The target is an antibiotic biosynthesis monooxygenase from the Terrabacteria group.

Target sequence: MGFRRAPLNDLYTHGRWVVKEGAQEKLRAAWQEFAEWTSENVPGAIPGQARLLEDLDDPRVFYSFGPWESLEAIAAWRANPGFQERIGRIREVLDSVETHTLRTVVAR

Starting nanobody, numbered sequentially along its chain: QVQLQESGGGLVQAGGSLRLSCAASGNTRSIIEMGWYRQAPGKEREFVAGIQGGVTFYADSVKGRFTISRDNAKNTVYLQMNSLKPEDTAVYYCAALGRYSVLEYWGQGTQVTVSS

Here is the predicted structure of the unmutated complex.
């Protein structure tokens, strides 16, 4: 009789967001709308698990991640006009942004 | 800061083949993904094929017929298109994702026309 494990999310998109001075609330609001739009409109986004986290050591820095079903879904998301419009607006309140696409190699 | 230039499009008979190329220039060290998209008249742009970290992935409509490959030394991706169908007629766009831009860089497109 084998020990069962919880299902694993395999793929994540990840962002490091550095906001302009005083723009924390603008990022939070825009990212929340972006995540809601993604969940409602983009096939292959895994619902309910996207996060935007604030860096407790640097109040201008935020980290995001969200799980995805496939690389195809991520590519279609980034090419969607709705993504391009929303990311374009978010970038107006940032000093910088960095993105990664990640695969789970260890999970518990 | 990345420029993309497609080439290799044209007119081809159904069942034929074409090979598209996309050369990247500029700040190419920041590119983490490259891929191909297409847009037929009156339709939205759709994903065709992508490559990231040596992993290739395809839209269902082209699996088994199209192959993406990348020459990292030349910062160039290729799309080998075999067994072409009239439904493959579209403008094909190369796209690249930059680590620091989040938005994709896009080429100007190359026309592929498949006649029956």
């Amino acid at each position: 009789m084998g020990f069962r494990r919880a299902p694993l999310n395999d793929l994540y998109t990840h962002g490091r967001w550095v906001v302009k001075e005083g723009a924390q609330e603008k990022l939070r609001a825009a990212w929340q709308e972006f995540a809601e739009w993604t969940s409602e409109n983009v096939p292959g986004a895994i619902p309910g698990q996207a996060r935007l986290l604030e860096d407790l050591d640097d109040p201008r820095v935020f980290y995001s991640f969200g799980p995805w079903e496939s690389l195809e879904a991520i590519a279609a998301w980034r090419a969607n006009p709705g993504f391009q419009e929303r990311i374009g607006r978010i970038r107006e309140v940032l000093d910088s942004v960095e993105t990664h696409t990640l695969r789970t190699v260890v999970a518990r | 800061q990345v420029q993309l230039q497609e080439s290799g499009g044209g007119l081809v008979q159904a069942g034929g083949s074409l090979r598209l190329s996309c050369a990247a220039s500029g700040n190419t060290r920041s590119i983490i993904e490259m891929g191909w998209y297409r847009q037929a008249p009156g339709k939205e742009r759709e994903f065709v094929a992508g490559i990231q970290g040596g992993v290739t992935f395809y839209a269902d409509s082209v699996k088994g017929r199209f192959t993406i490959s990348r020459d990292n030394a030349k910062n160039t991706v290729y799309l080998q298109m075999n067994s072409l169908k009239p439904e493959d007629t579209a403008v094909y766009y190369c796209a690249a994702l930059g680590r620091y831009s989040v938005l994709e860089y896009w080429g100007q497109g190359t026309q592929v026309t498949v006649s029956s």

Every structure and binding outcome here is a computed prediction, not a measurement.

## V102Q

Is V102Q predicted to help binding, hurt it or be neutral?

It hurts badly. V102, in the binder's CDR3 loop, nestles against target F83, I87, V97 and T99, whereas the glutamine variant has no reliably modelled pose. This largely hydrophobic patch probably accommodates a polar amide poorly. The starting sequence remains the working design.

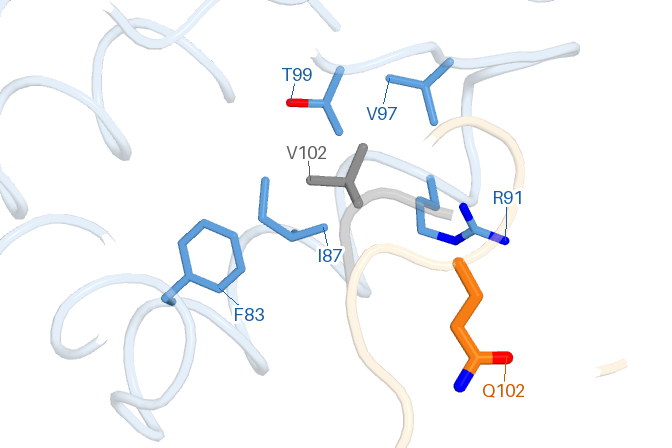
V102Q is laid onto the earlier pose near target F83, I87, V97 and T99, with the old side chain gray, the new one orange and target residues blue. These views use one predicted model apiece and draw its polar contacts as dashes; the text goes by what most predictions agree on, which may be fewer bonds.

## V55D

What is the net effect of V55D on binding?

A large predicted gain. This CDR2 position keeps its contact with target L71 and adds a salt bridge to target R103. Contacts shift elsewhere too: binder E33 and F57 reach target A75, while binder L103 leaves target Q84 and I87. The gain therefore cannot be assigned to the salt bridge itself. V55D joins the working design.

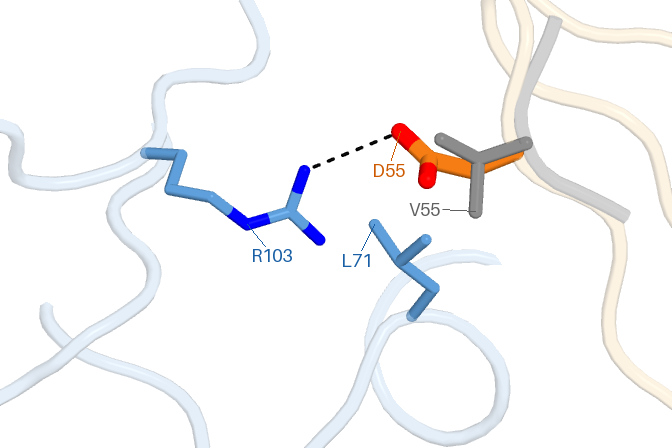
V55D is shown with target L71 and R103.

## S101L

How does S101L change binding to the target?

It sharply erodes predicted binding. This CDR3 residue keeps its backbone hydrogen bond to target R91, and now also rests against that arginine and bonds to the backbone of target V97. Elsewhere, binder I32 loses target T99 and binder E104 loses target A79. A bulky hydrophobic side chain may unsettle the loop despite its added contacts. Serine stays.

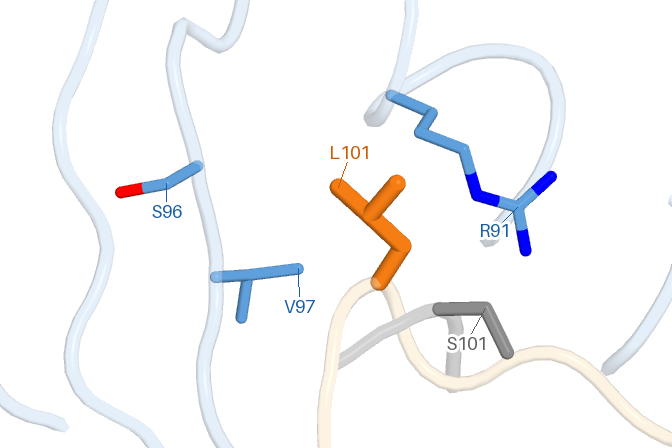
S101L is shown with target R91, S96 and V97.

## F57L, R99Y and E104D

Are F57L, R99Y and E104D together expected to help, hurt or make no difference?

They hurt greatly. Beforehand, F57 in CDR2 covers target L71, E72 and A75. In CDR3, R99 hydrogen-bonds to target T99 and H100, and E104 meets target A79 and Q84. The variant cannot be placed reliably on the target, so no single mutation can be blamed. None is kept.

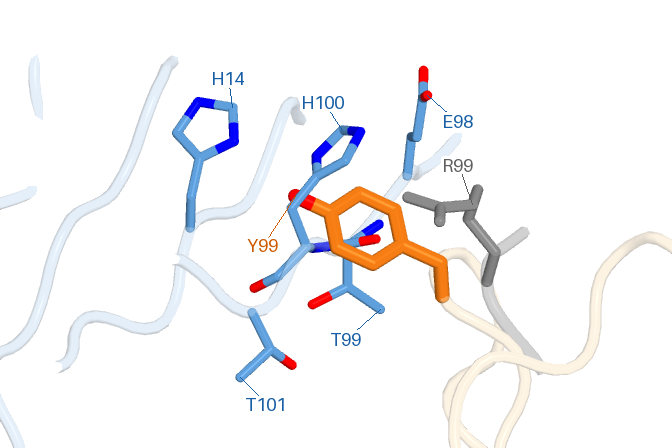
R99Y is laid onto the earlier pose near target E98, T99 and H100.

## E104M

What happens to binding overall when the working design takes on E104M?

A predicted net gain. Methionine retains the contact with target A79 and the backbone hydrogen bond to target Q84, but shifts its packing from Q84 to target R78. Its flexible, nonpolar side chain plausibly suits the alanine and the arginine's hydrocarbon stem. E104M is carried forward.

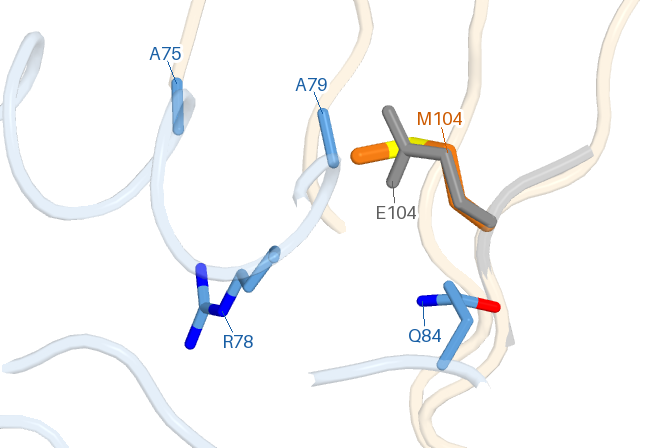
E104M is shown with target R78, A79 and Q84.

## E33D, R99F and S101T

What do E33D, R99F and S101T together do to binding?

They severely weaken it in the prediction. In CDR1, D33 preserves the salt bridge to target R78 but loses target A75. Binder F99 lies along target E98, T99 and H100, keeping the backbone pairing with T99 but lacking arginine's side-chain hydrogen bonds. Binder T101 retains the backbone bond to target R91. The missing hydrogen bonds are a plausible cause, though not an isolated one. The working design is unchanged.

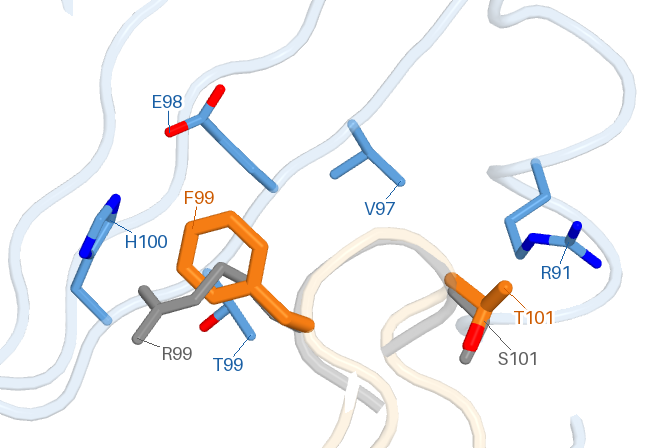
R99F and S101T are shown with target R91, E98, T99 and H100.

## L97F

How does L97F rate for predicted binding: helpful, harmful or neutral?

Helpful. Leucine at this CDR3 position rests against target R78, and phenylalanine also reaches target F83. The larger aromatic ring seems to fill this space better, even though some contacts elsewhere lapse, including binder M104's backbone bond to target Q84. L97F enters the working design.

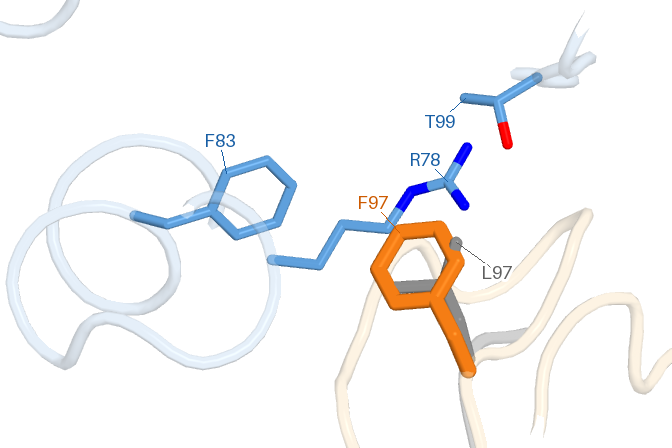
L97F is shown with target R78, F83 and T99.

## S101T

What is the net effect of S101T alone?

Essentially none is predicted. The backbone hydrogen bond to target R91 disappears, and threonine only grazes target I87 and R91. This tolerance suggests that E33D or R99F drove the earlier loss, although the working design has changed since then. Serine is retained.

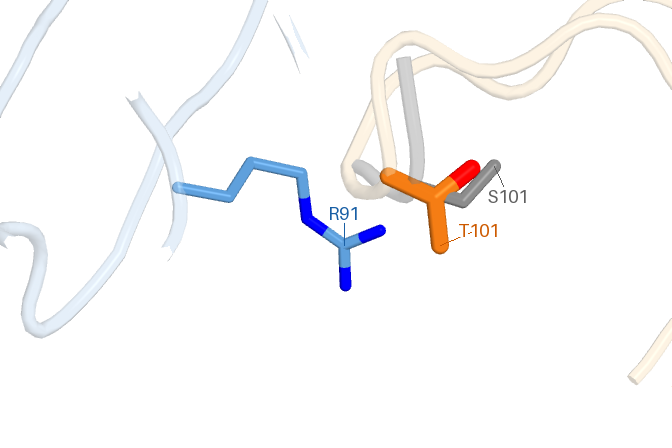
S101T is shown with target R91.

## F97A

How does F97A alter binding?

It erodes predicted binding. Alanine loses target F83 and scarcely reaches target R78, while binder Q52 slips away from target L71. Together with the leucine comparison, this suggests that position 97 needs enough bulk to span its site. Phenylalanine stays.

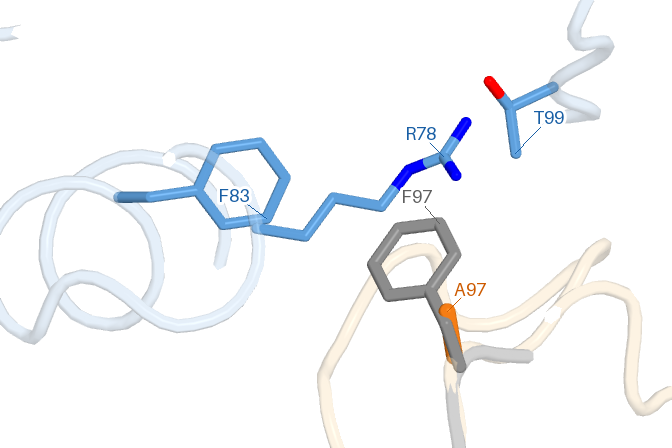
F97A is shown with target R78, F83 and T99.

## D55L

Does D55L help modelled binding, hurt it or leave it level?

It leaves it about level. Leucine keeps the contact with target L71 but gives up the salt bridge to target R103, and binder Q52 again loses L71. The bridge thus appears dispensable in the working design, despite the large predicted gain from V55D. D55 remains.

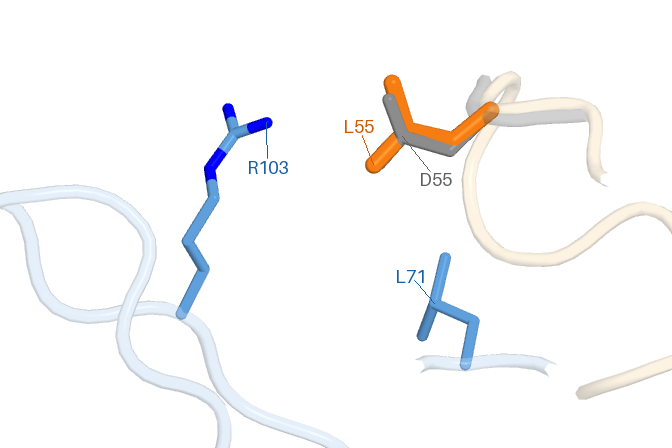
D55L is shown with target L71 and R103.

## E33F, D55V and F57Y

What is the net result of combining E33F, D55V and F57Y?

No appreciable change in predicted binding. Binder F33 and V55 still touch target A75 and L71, respectively, but the salt bridges to target R78 and R103 are gone. Binder Y57 holds target L71 and E72 while losing A75, and binder Q52 loses its hydrogen bond to target R78. The contacts do not explain why reversing V55D costs so little here, and the mutations may offset one another. None is adopted.

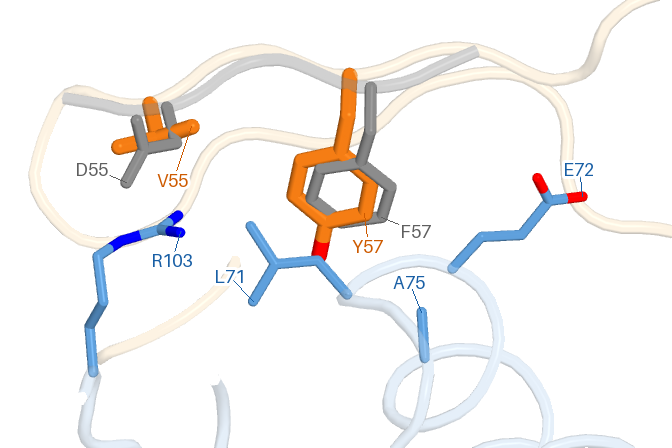
F57Y and D55V are shown with target L71, E72, A75 and R103.

## D55S

How does binding respond to D55S?

It is predicted to stay much as it is. Serine only brushes target L71 and R103, where aspartate packs and forms a salt bridge. Neither charge nor bulk seems essential at position 55, which leaves the original gain unexplained. The working design keeps aspartate.

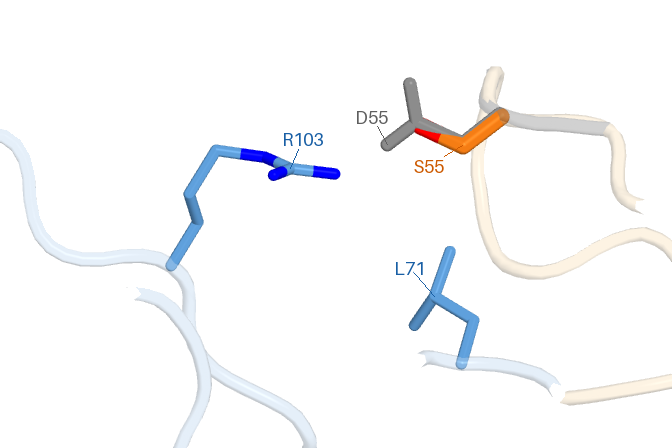
D55S is shown with target L71 and R103.

## A59T

Is A59T a predicted help, a hindrance or neutral?

Neutral. Alanine at this CDR2 position makes only glancing contact with target E72, and so does threonine. The site is probably too peripheral for a small change to matter. Alanine stays.

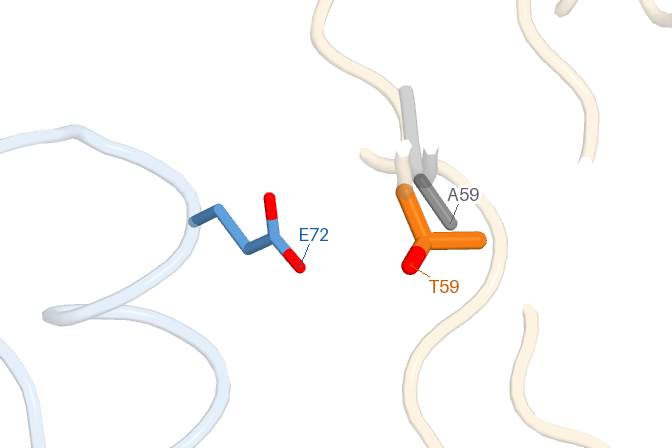
A59T is shown with target E72.

## G98D, S101D and V102L

What is the net effect of G98D, S101D and V102L, all in CDR3?

A predicted gain in binding. L102 keeps target I87, V97 and T99, trades target F83 for W17, and adds a backbone hydrogen bond to target Q84. Binder D101 retains the backbone bond to target R91. Binder G98 skims target T99, whereas D98 finds no lasting contact.

Nearby, binder R99 gains a salt bridge to target E98, and binder M104 recovers its backbone bond to target Q84. Leucine may fill the hydrophobic patch better, but the credit belongs to the combination. All three mutations are carried forward.

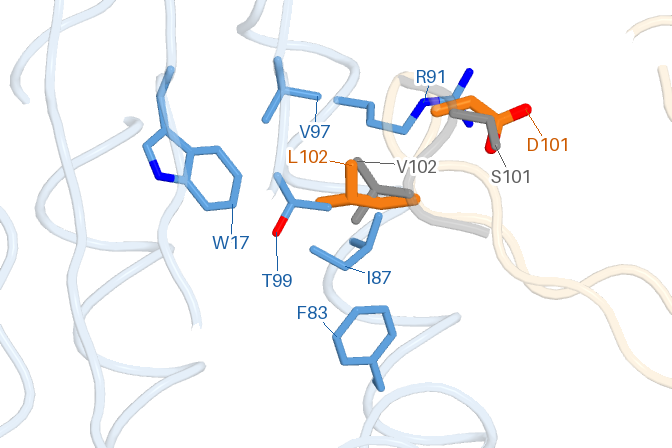
V102L and S101D are shown with target W17, F83, I87, R91, V97 and T99.

## L103Y

What does L103Y do to binding?

It leaves predicted binding about the same. Leucine at this CDR3 position lightly touches target Q84 and R91, while tyrosine settles against R91. Closer contact there apparently adds little, and leucine is retained.

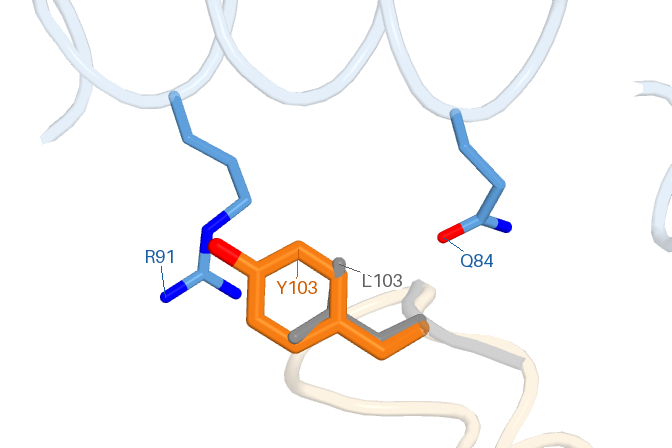
L103Y is shown with target Q84 and R91.

## Y100F

Is Y100F expected to help, hurt or do neither?

Neither. Both rings at this CDR3 position lie against target E98, suggesting that tyrosine's hydroxyl contributes little. The working design keeps Y100.

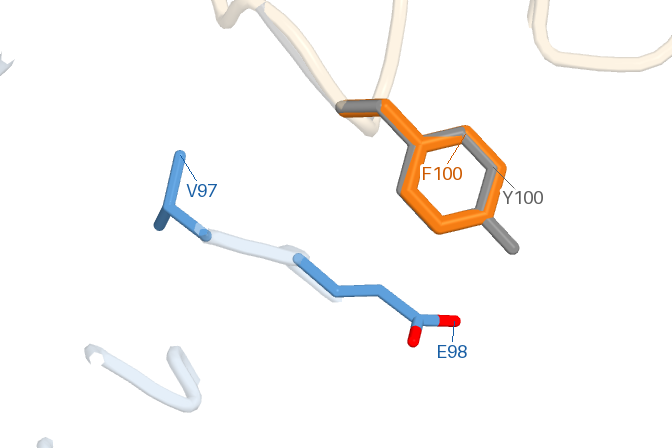
Y100F is shown with target V97 and E98.

## Y100S

What is the overall effect on binding of Y100S?

No net effect is predicted. Serine gives up the ring's contact with target E98 and only grazes target V97. Binder R99 meanwhile draws against target E98 and H100, which may compensate. The ring appears optional, and the mutation is not adopted.

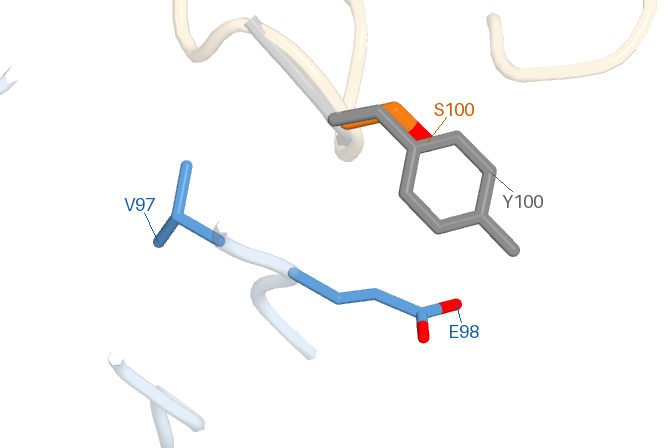
Y100S is shown with target V97 and E98.

## What the predictions favor

The best design carries V55D, L97F, G98D, S101D, V102L and E104M, and is predicted to bind far better than the starting nanobody.

Its sequence: QVQLQESGGGLVQAGGSLRLSCAASGNTRSIIEMGWYRQAPGKEREFVAGIQGGDTFYADSVKGRFTISRDNAKNTVYLQMNSLKPEDTAVYYCAAFDRYDLLMYWGQGTQVTVSS

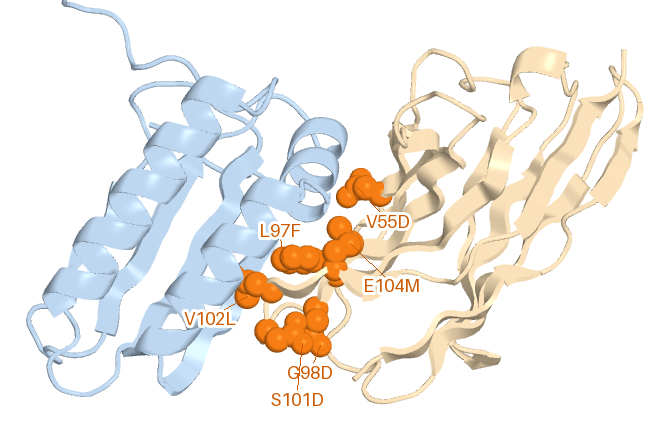
The final complex is shown with the target pale blue, the binder pale orange and the side chains that differ from the start as orange spheres.

The predictions favor a CDR3 that sets nonpolar side chains against the target's helices and adjoining strands. That means an aromatic ring at binder position 97 against target R78 and F83, valine or leucine at 102 against target I87, V97 and T99, and methionine at 104 beside target R78 and A79. Binder R99, which bonds along the target strand from E98 to H100, seems worth keeping, although it is replaced only in combinations.

Outside CDR3, binder Q52 and F57 cover target L71, while framework Y37 and W106 rest against target A79. Aspartate is a favored choice at binder position 55, but leucine and serine do about as well in a later working design. Binder positions 59, 100 and 103 tolerate the substitutions tried.

The predictions argue against a polar amide at binder position 102, a tiny side chain at 97 and a bulky hydrophobic one at 101. An added contact or salt bridge alone is no guarantee of better predicted binding.